Fitting a nanobody to a Zn-ribbon OB-fold protein

The surface this nanobody covers runs from the side of a helix, across a loop near the target's C-terminus, to a patch of strand residues with an aromatic side chain nearby. The target is a Zn-ribbon domain-containing OB-fold protein from a Nitrososphaerota archaeon. Every structure and outcome here is computed, with each verdict resting on a score for the predicted interface and none on an experiment.

Target sequence: MTIKERLTSLRDARTWEDKIPFHYEYTAGEAGERFLRGLIDGKILGARCENCQLTYLPPKMYCTNCFREIASFRDLGLKGRIAALTEAYVDFAGERVEKPYLIAFVTFADAKGGIIQRVTGSKPRIGSRVVARLKPRERRTGAITDILSFVVER

Starting nanobody: QVQLVESGGGLVQPGGSLRLSCAASGSSSIFNLMGWYRQAPGEQRESVASMTRFGRTTYADSVKGRFTISRDNAKNTVALQMNSLKPEDTAVYYCHAELAEFIFLFEYWGQGTQVTVSS

Backbone model:
Amino acid sequence: MTIKERLTSLRDARTWEDKIPFHYEYTAGEAGERFLRGLIDGKILGARCENCQLTYLPPKMYCTNCFREIASFRDLGLKGRIAALTEAYVDFAGERVEKPYLIAFVTFADAKGGIIQRVTGSKPRIGSRVVARLKPRERRTGAITDILSFVVER
Amino acid sequence: QVQLVESGGGLVQPGGSLRLSCAASGSSSIFNLMGWYRQAPGEQRESVASMTRFGRTTYADSVKGRFTISRDNAKNTVALQMNSLKPEDTAVYYCHAELAEFIFLFEYWGQGTQVTVSS
């Protein structure tokens, strides 16, 4: 059982690049650590380039517009929108699941990029408003899985 | 493929000390949580101590001040220093780890090591 087997099971989601904007920043550098620590506090943090007034999610170490190091972070809130959506038919081990589940790329106002996570709720579709549902604070460990899912608002 | 192997259990007199150790193999990723559970005969498995990858610790009330958890993220190991042991600490101790991969959370368990506190 490998991580590769999981990724091949997400063939429908390959409209996102293999280099999903926030994936490797979760594990690299101070910006990734800040993002993960923010989840413990119930916050989704973006990195803010004050020079360009651009905010990046996941947080980046450097601004892609002016190339300066980013030292500022902003709480983007828990409300976002589905920008891309796919059904997944396999579990982590590559085995077919009986009930498909939905994975979305969720974007936030005033930020470039977004978060990939499970989405639940009534009739999720591109453009749906969603709210992050987090684990109780005492159960958070500083991982993307601290977000249980994004839930569609009515 | 991920395996957790405990060591350090045994028989000790009340008031004594033991150090449990757990090494993880089969993963190059840092576990977001590692820790210890225990189960005495006829009882439910209970959390003893845990530590996140960022160093935040949680202890069961019954062991606070007597047990100390530590981790080495580079080696993927977790240890439990158990001091001032009591007969009620007698149990099988299980190493536990959580790994977040992408949007998935995985739990892993060791086979357990027996700790017996008896005169």
């Amino acid at each position: 059982m490998t991580i590769k087997e999981r990724l091949t099971s997400l063939r429908d989601a390959r409209t996102w690049e293999d280099k999903i904007p926030f994936h490797y920043e979760y594990t690299a550098g101070e910006a990734g650590e800040r993002f993960l620590r923010g989840l413990i506090d119930g916050k989704i943090l973006g990195a803010r380039c004050e020079n360009c007034q651009l905010t990046y999610l996941p947080p980046k170490m450097y601004c892609t517009n002016c190339f300066r190091e980013i030292a500022s972070f902003r709480d983007l809130g828990l409300k976002g929108r589905i920008a891309a959506l796919t059904e997944a038919y396999v579990d982590f081990a590559g085995e077919r699941v009986e009930k498909p589940y939905l994975i979305a790329f969720v974007t936030f106002a005033d930020a470039k990029g977004g978060i990939i996570q499970r989405v639940t709720g009534s009739k999720p579709r591109i453009g749906s408003r969603v709210v992050a549902r987090l684990k109780p604070r005492e159960r958070r460990t500083g991982a993307i899985t601290d977000i249980l899912s994004f839930v569609v608002e009515r | 493929q991920v395996q957790l192997v405990e060591s350090g259990g045994g028989l000790v007199q009340p008031g004594g000390s033991l150090r449990l150790s757990c090494a993880a193999s089969g993963s190059s990723s840092i576990f977001n949580l590692m820790g210890w559970y225990r189960q005495a005969p006829g009882e439910q498995r209970e959390s003893v101590a845990s530590m996140t990858r960022f160093g935040r610790t949680t202890y069961a009330d019954s062991v606070k001040g007597r047990f100390t958890i530590s981790r080495d993220n580079a080696k993927n190991t977790v240890a439990l220093q158990m001091n001032s042991l009591k007969p009620e600490d007698t149990a099988v101790y299980y190493c536990h780890a959580e790994l977040a991969e992408f949007i998935f959370l995985f739990e892993y368990w060791g086979q357990g090591t027996q700790v017996t506190v008896s005169s």

Residues are numbered sequentially along each chain, with no antibody scheme. The nanobody's CDR1 and CDR2 gather around target Thr141, with binder Phe54 lying against the helix. Its greasy CDR3 covers target Phe92, Thr145 and the strands. Each round mutates the current lead, the best design so far.

Round 1 makes I103F/F104R in CDR3, and the result is inferior by the score. Binder Ile103 had rested on the target's own Ile103 and Gln117, and binder Phe104 on target Phe92 and Tyr101. The mutant cannot be placed with confidence. Extra bulk or a charge may disturb this mostly nonpolar patch, but the two effects can't be separated.

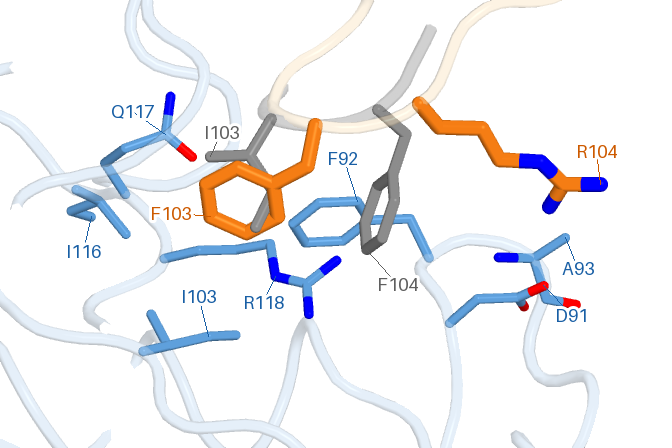
I103F/F104R near target Phe92, Ile103 and Gln117, with old side chains in gray, new ones in orange and target residues in blue. The close-ups each come from a single predicted structure, whose polar contacts are dashed; only those that persist from model to model count as bonds in the text.

Round 2, L33N/E101I, is superior by the score and becomes the current lead. Binder position 33 still touches target Thr141 and position 101 still touches Phe92, while binder Asn32 loses its hold on Thr141 and Ala143. Isoleucine may suit an aromatic ring better than glutamate does, but the contacts don't show which mutation helps.

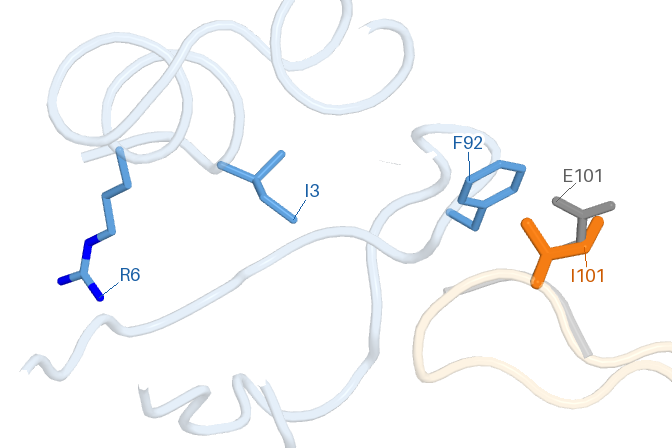
E101I with target Ile3, Arg6 and Phe92.

In round 3, F54E in CDR2 scores as inferior and is dropped. The phenylalanine had nestled against target Leu36, Arg37 and Gly142. Glutamate finds no lasting partner, even in the arginine, and the nanobody docks differently. This spot probably calls for nonpolar surface more than for an opposite charge.

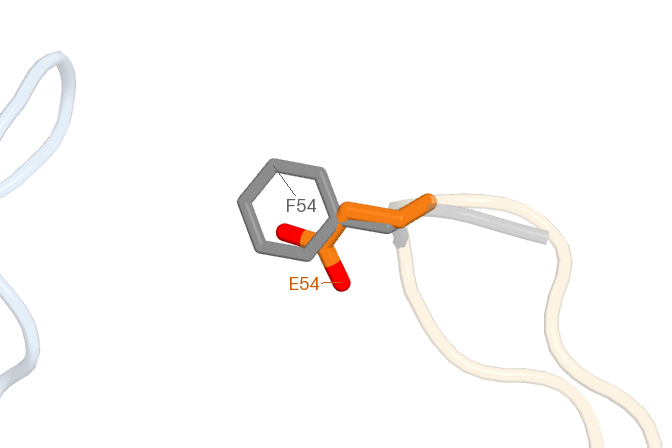
F54E, with the old binder laid onto the new pose and no target residue close enough to draw.

Round 4 tries F106E in CDR3 and leaves the score essentially level, so the lead stays. Glutamate leans on target Phe92 as phenylalanine did. Elsewhere, binder Asn32 returns to target Ala143 and binder Arg53 forms a salt bridge with target Glu33. A ring at position 106 appears to be dispensable.

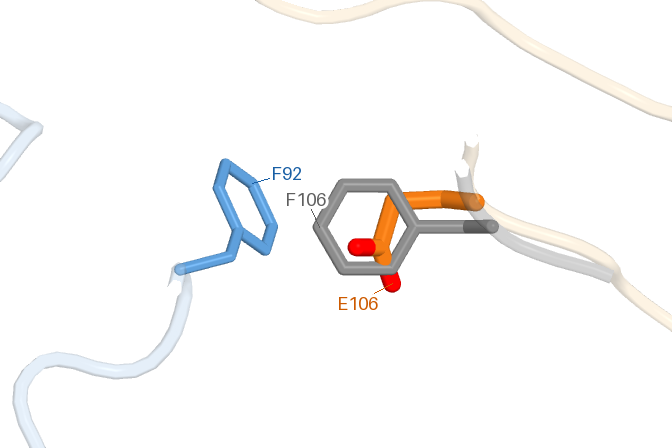
F106E beside target Phe92.

Round 5 brings T58K/L105D, which is far superior by the score and takes over as lead. Binder Thr58 had no stable contact, but the longer lysine reaches the backbone of target Glu138 and hydrogen-bonds to it. Leu105 had only rested on target Thr145. Aspartate keeps that contact, adds a hydrogen bond to it and forms a salt bridge with target Lys135. Binder Asn32 also regains Thr141 and Ala143. Both new side chains find complementary polar partners, so either or both could account for the gain.

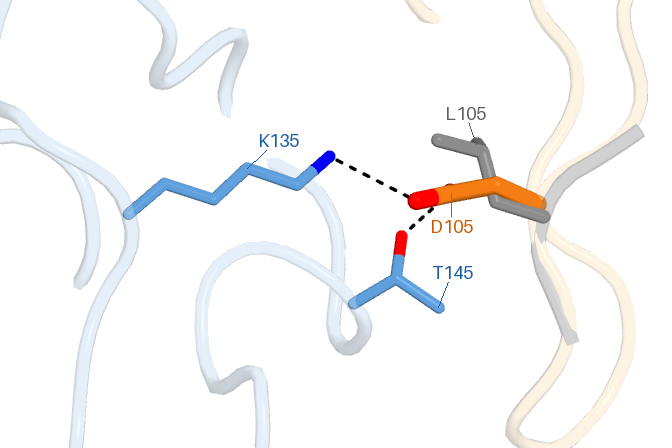
L105D with target Lys135 and Thr145.

With S29F/K58W, round 6 is inferior by the score, and neither mutation is kept. In CDR1, phenylalanine touches target Glu17 where serine had no steady partner. Tryptophan at 58 loses the lysine's bond to Glu138. The nanobody shifts, its Asn32 lets go of Thr141 and Ala143, and its Arg56 picks up the backbone of target Arg137. The new contacts apparently fail to make up for the lost ones.

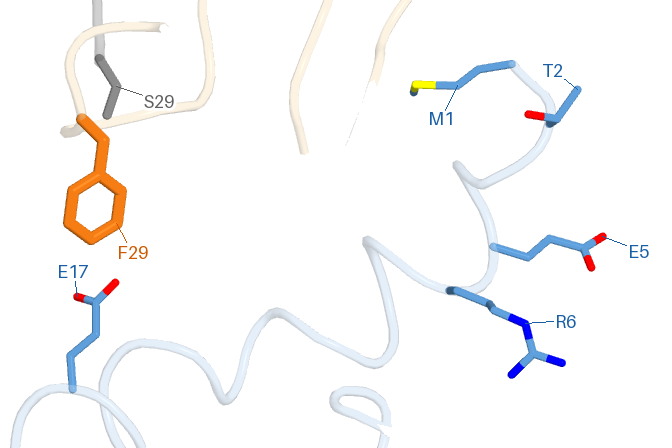
S29F near target Glu5, Arg6 and Glu17.

Round 7 is I101V, and the score hardly moves. Valine is one carbon smaller and still meets target Phe92, so that carbon seems to contribute little. The lead retains isoleucine.

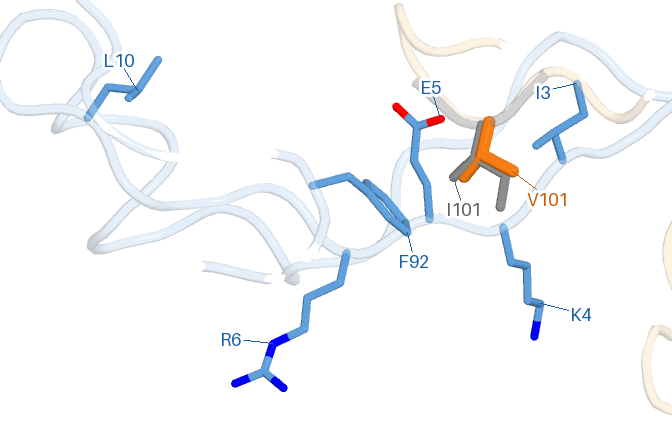
I101V with target Arg6, Leu10 and Phe92.

Round 8 takes S29F alone, and by the score it is inferior. This time the ring lies against target His23. Binder Phe102 gains contact with target Phe22, but binder Asn32 loses its hydrogen bond to Thr141. A bulky group here may unsettle CDR1, and serine stays.

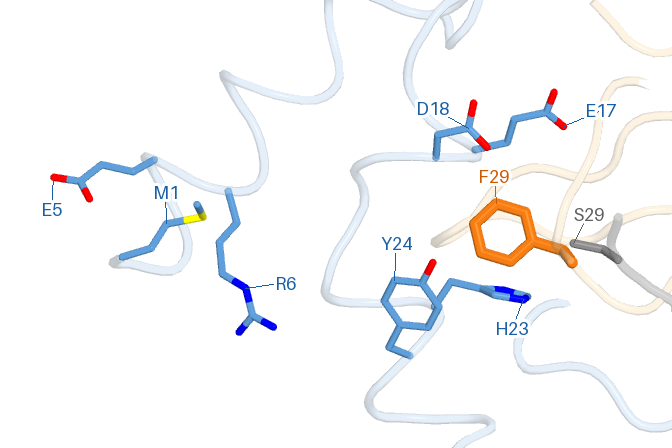
S29F near target Glu17, His23 and Tyr24.

The score rates round 9, R53F/K58Y, as far inferior. Binder Arg53 had only grazed target Glu33, Leu36, Thr141 and Gly142, and Lys58 had bonded to the Glu138 backbone. Neither ring keeps a stable contact. CDR2 gives up positive charge beside target glutamates, a plausible cost that can't be divided between the mutations. Both are discarded.

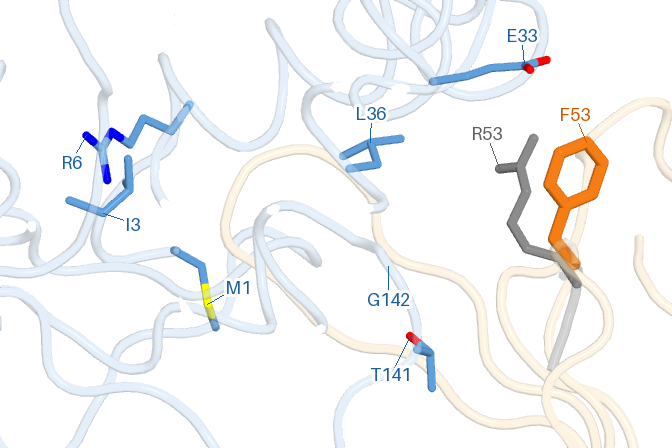
R53F near target Glu33, Leu36, Thr141 and Gly142.

S28K, in round 10, scores about even with the lead and is not adopted. Neither serine nor lysine makes lasting contact from this CDR1 position, so the added charge seems to have nothing to act on.

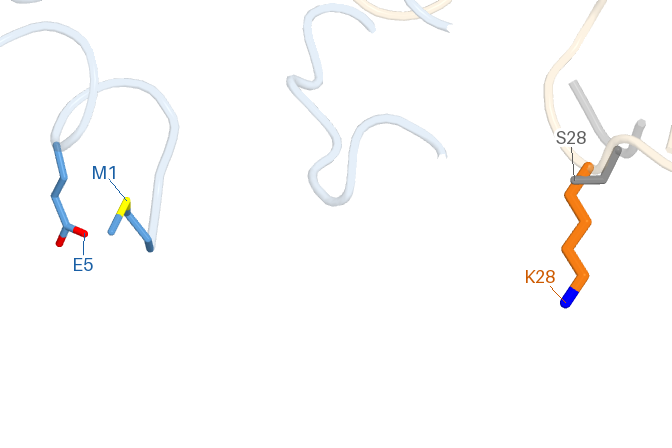
S28K with target Met1 and Glu5.

Round 11 combines S29F/D105N and comes out far inferior by the score, leaving the lead unchanged. Binder Phe29 again meets target His23, and binder Arg56 gains a bond to the backbone of target Arg140. Asparagine at 105 preserves the packing and hydrogen bond with Thr145 but, being neutral, loses the salt bridge to Lys135. The drop exceeds that of S29F alone, which suggests that the aspartate's charge matters.

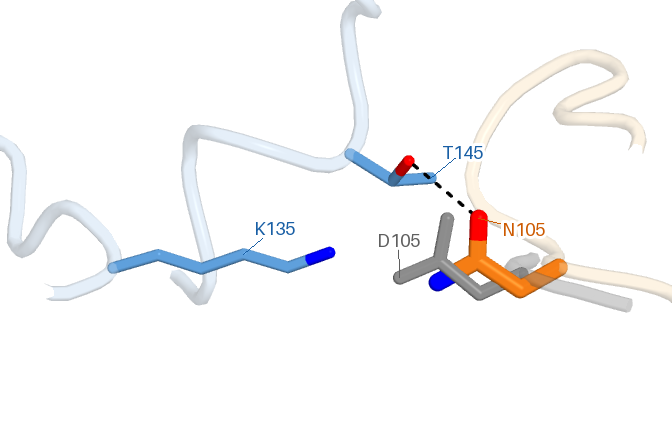
D105N with target Lys135 and Thr145.

Round 12 makes F54A/F106Y, a pair that is far inferior by the score and is set aside. Alanine gives up the ring's contacts with target Glu33, Leu36, Arg37 and Gly142. Tyrosine at 106 stays on target Phe92 and adds a hydrogen bond to its backbone, but the nanobody shifts and Asn32 loses Thr141 and Ala143. Given round 3, removing Phe54 is the likelier cause, though the tyrosine is not tested alone.

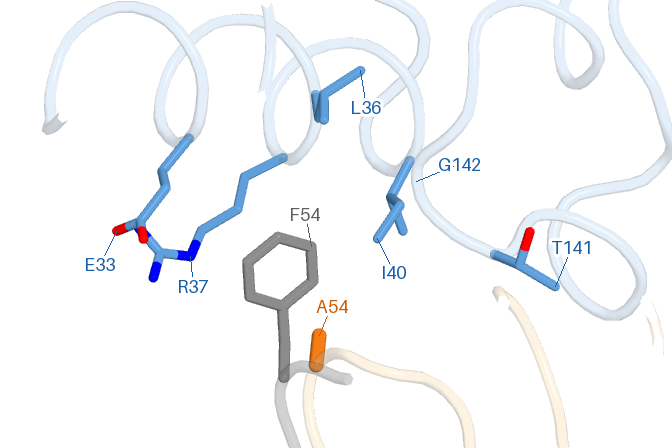
F54A near target Glu33, Leu36, Arg37 and Gly142.

For round 13 the mutations are I103F/D105S, and the score finds them inferior, so the lead holds. Binder Ile103 had touched target Ile103, Ile116, Gln117 and Arg118, with a backbone hydrogen bond to Arg118. Phenylalanine keeps all of this and also reaches target Tyr101. Serine at 105, however, loses Lys135 and only brushes Thr145. The contacts point to the missing aspartate, without clearing the phenylalanine.

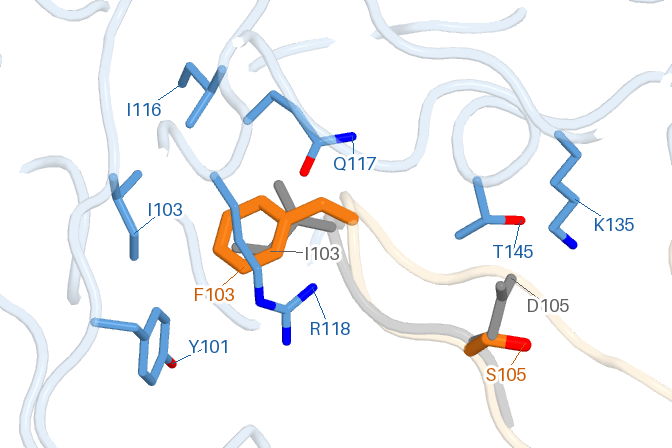
I103F/D105S with target Tyr101, Ile116, Arg118, Lys135 and Thr145.

Round 14, R53L/I103Q, is far inferior by the score and goes no further. Leucine removes the binder's charge near target Glu33, and glutamine puts a polar amide where isoleucine met the strands. No reliable docking emerges, so there are no new contacts to show which does more harm.

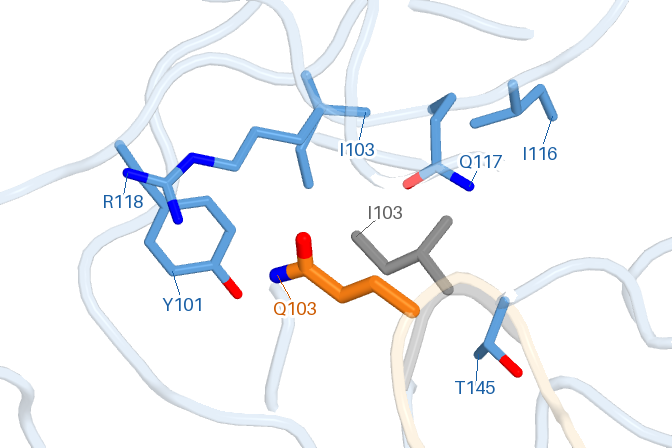
I103Q near target Ile103, Ile116, Gln117 and Arg118.

In round 15, F106V proves superior by the score and becomes the lead. Valine still rests on target Phe92, and binder Phe102 gains contacts with target Phe22 and Ile103. Since glutamate made little difference here in an earlier lead, Phe92 seems undemanding about this partner. The compact valine may instead let CDR3 settle more closely.

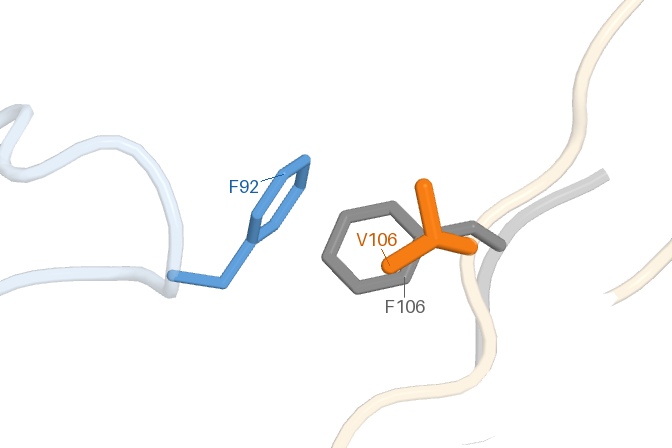
F106V beside target Phe92.

That design is the best overall. It carries L33N/T58K/E101I/L105D/F106V, is far superior to the start by the score, and has a confidently predicted interface.

Final nanobody: QVQLVESGGGLVQPGGSLRLSCAASGSSSIFNNMGWYRQAPGEQRESVASMTRFGRTKYADSVKGRFTISRDNAKNTVALQMNSLKPEDTAVYYCHAELAIFIFDVEYWGQGTQVTVSS

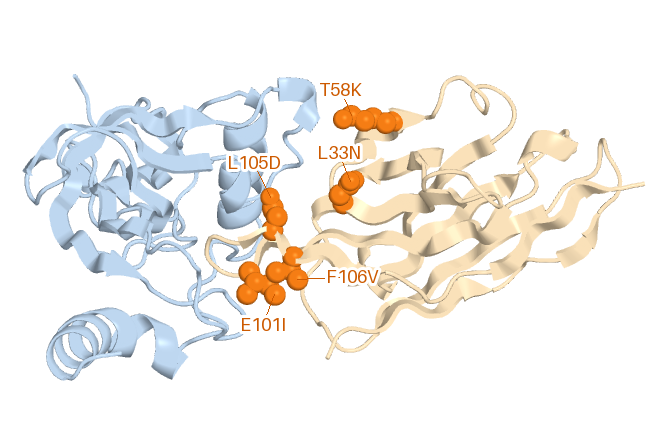
The final complex, with the target in pale blue, the binder in pale orange and side chains that differ from the start as orange spheres.

On this target, the predictions favor nonpolar packing combined with well-placed charges. Binder position 54 wants its aromatic ring against target Leu36, Arg37 and Gly142. In CDR3, the favored set is Phe102 and Ile103 on the target's strands, with Phe104 and a compact valine at 106 on target Phe92. Position 105 is best served by aspartate, which pairs with target Lys135 and hydrogen-bonds to Thr145. Around the target's C-terminal loop and the adjoining helix, the final model uses binder Asn32 on Thr141, Lys58 on the Glu138 backbone, Arg56 on the Arg137 and Glu138 backbones, and Arg53 on Glu33.

The predictions argue against a bulky ring at binder position 29 and a small or acidic residue at 54. On evidence from paired mutations only, they also disfavor a neutral residue at 105, rings at 58, nonpolar replacements for Arg53, and polar or charged side chains at 103 and 104. Positions 28 and 101 appear to tolerate the modest changes tried on their own.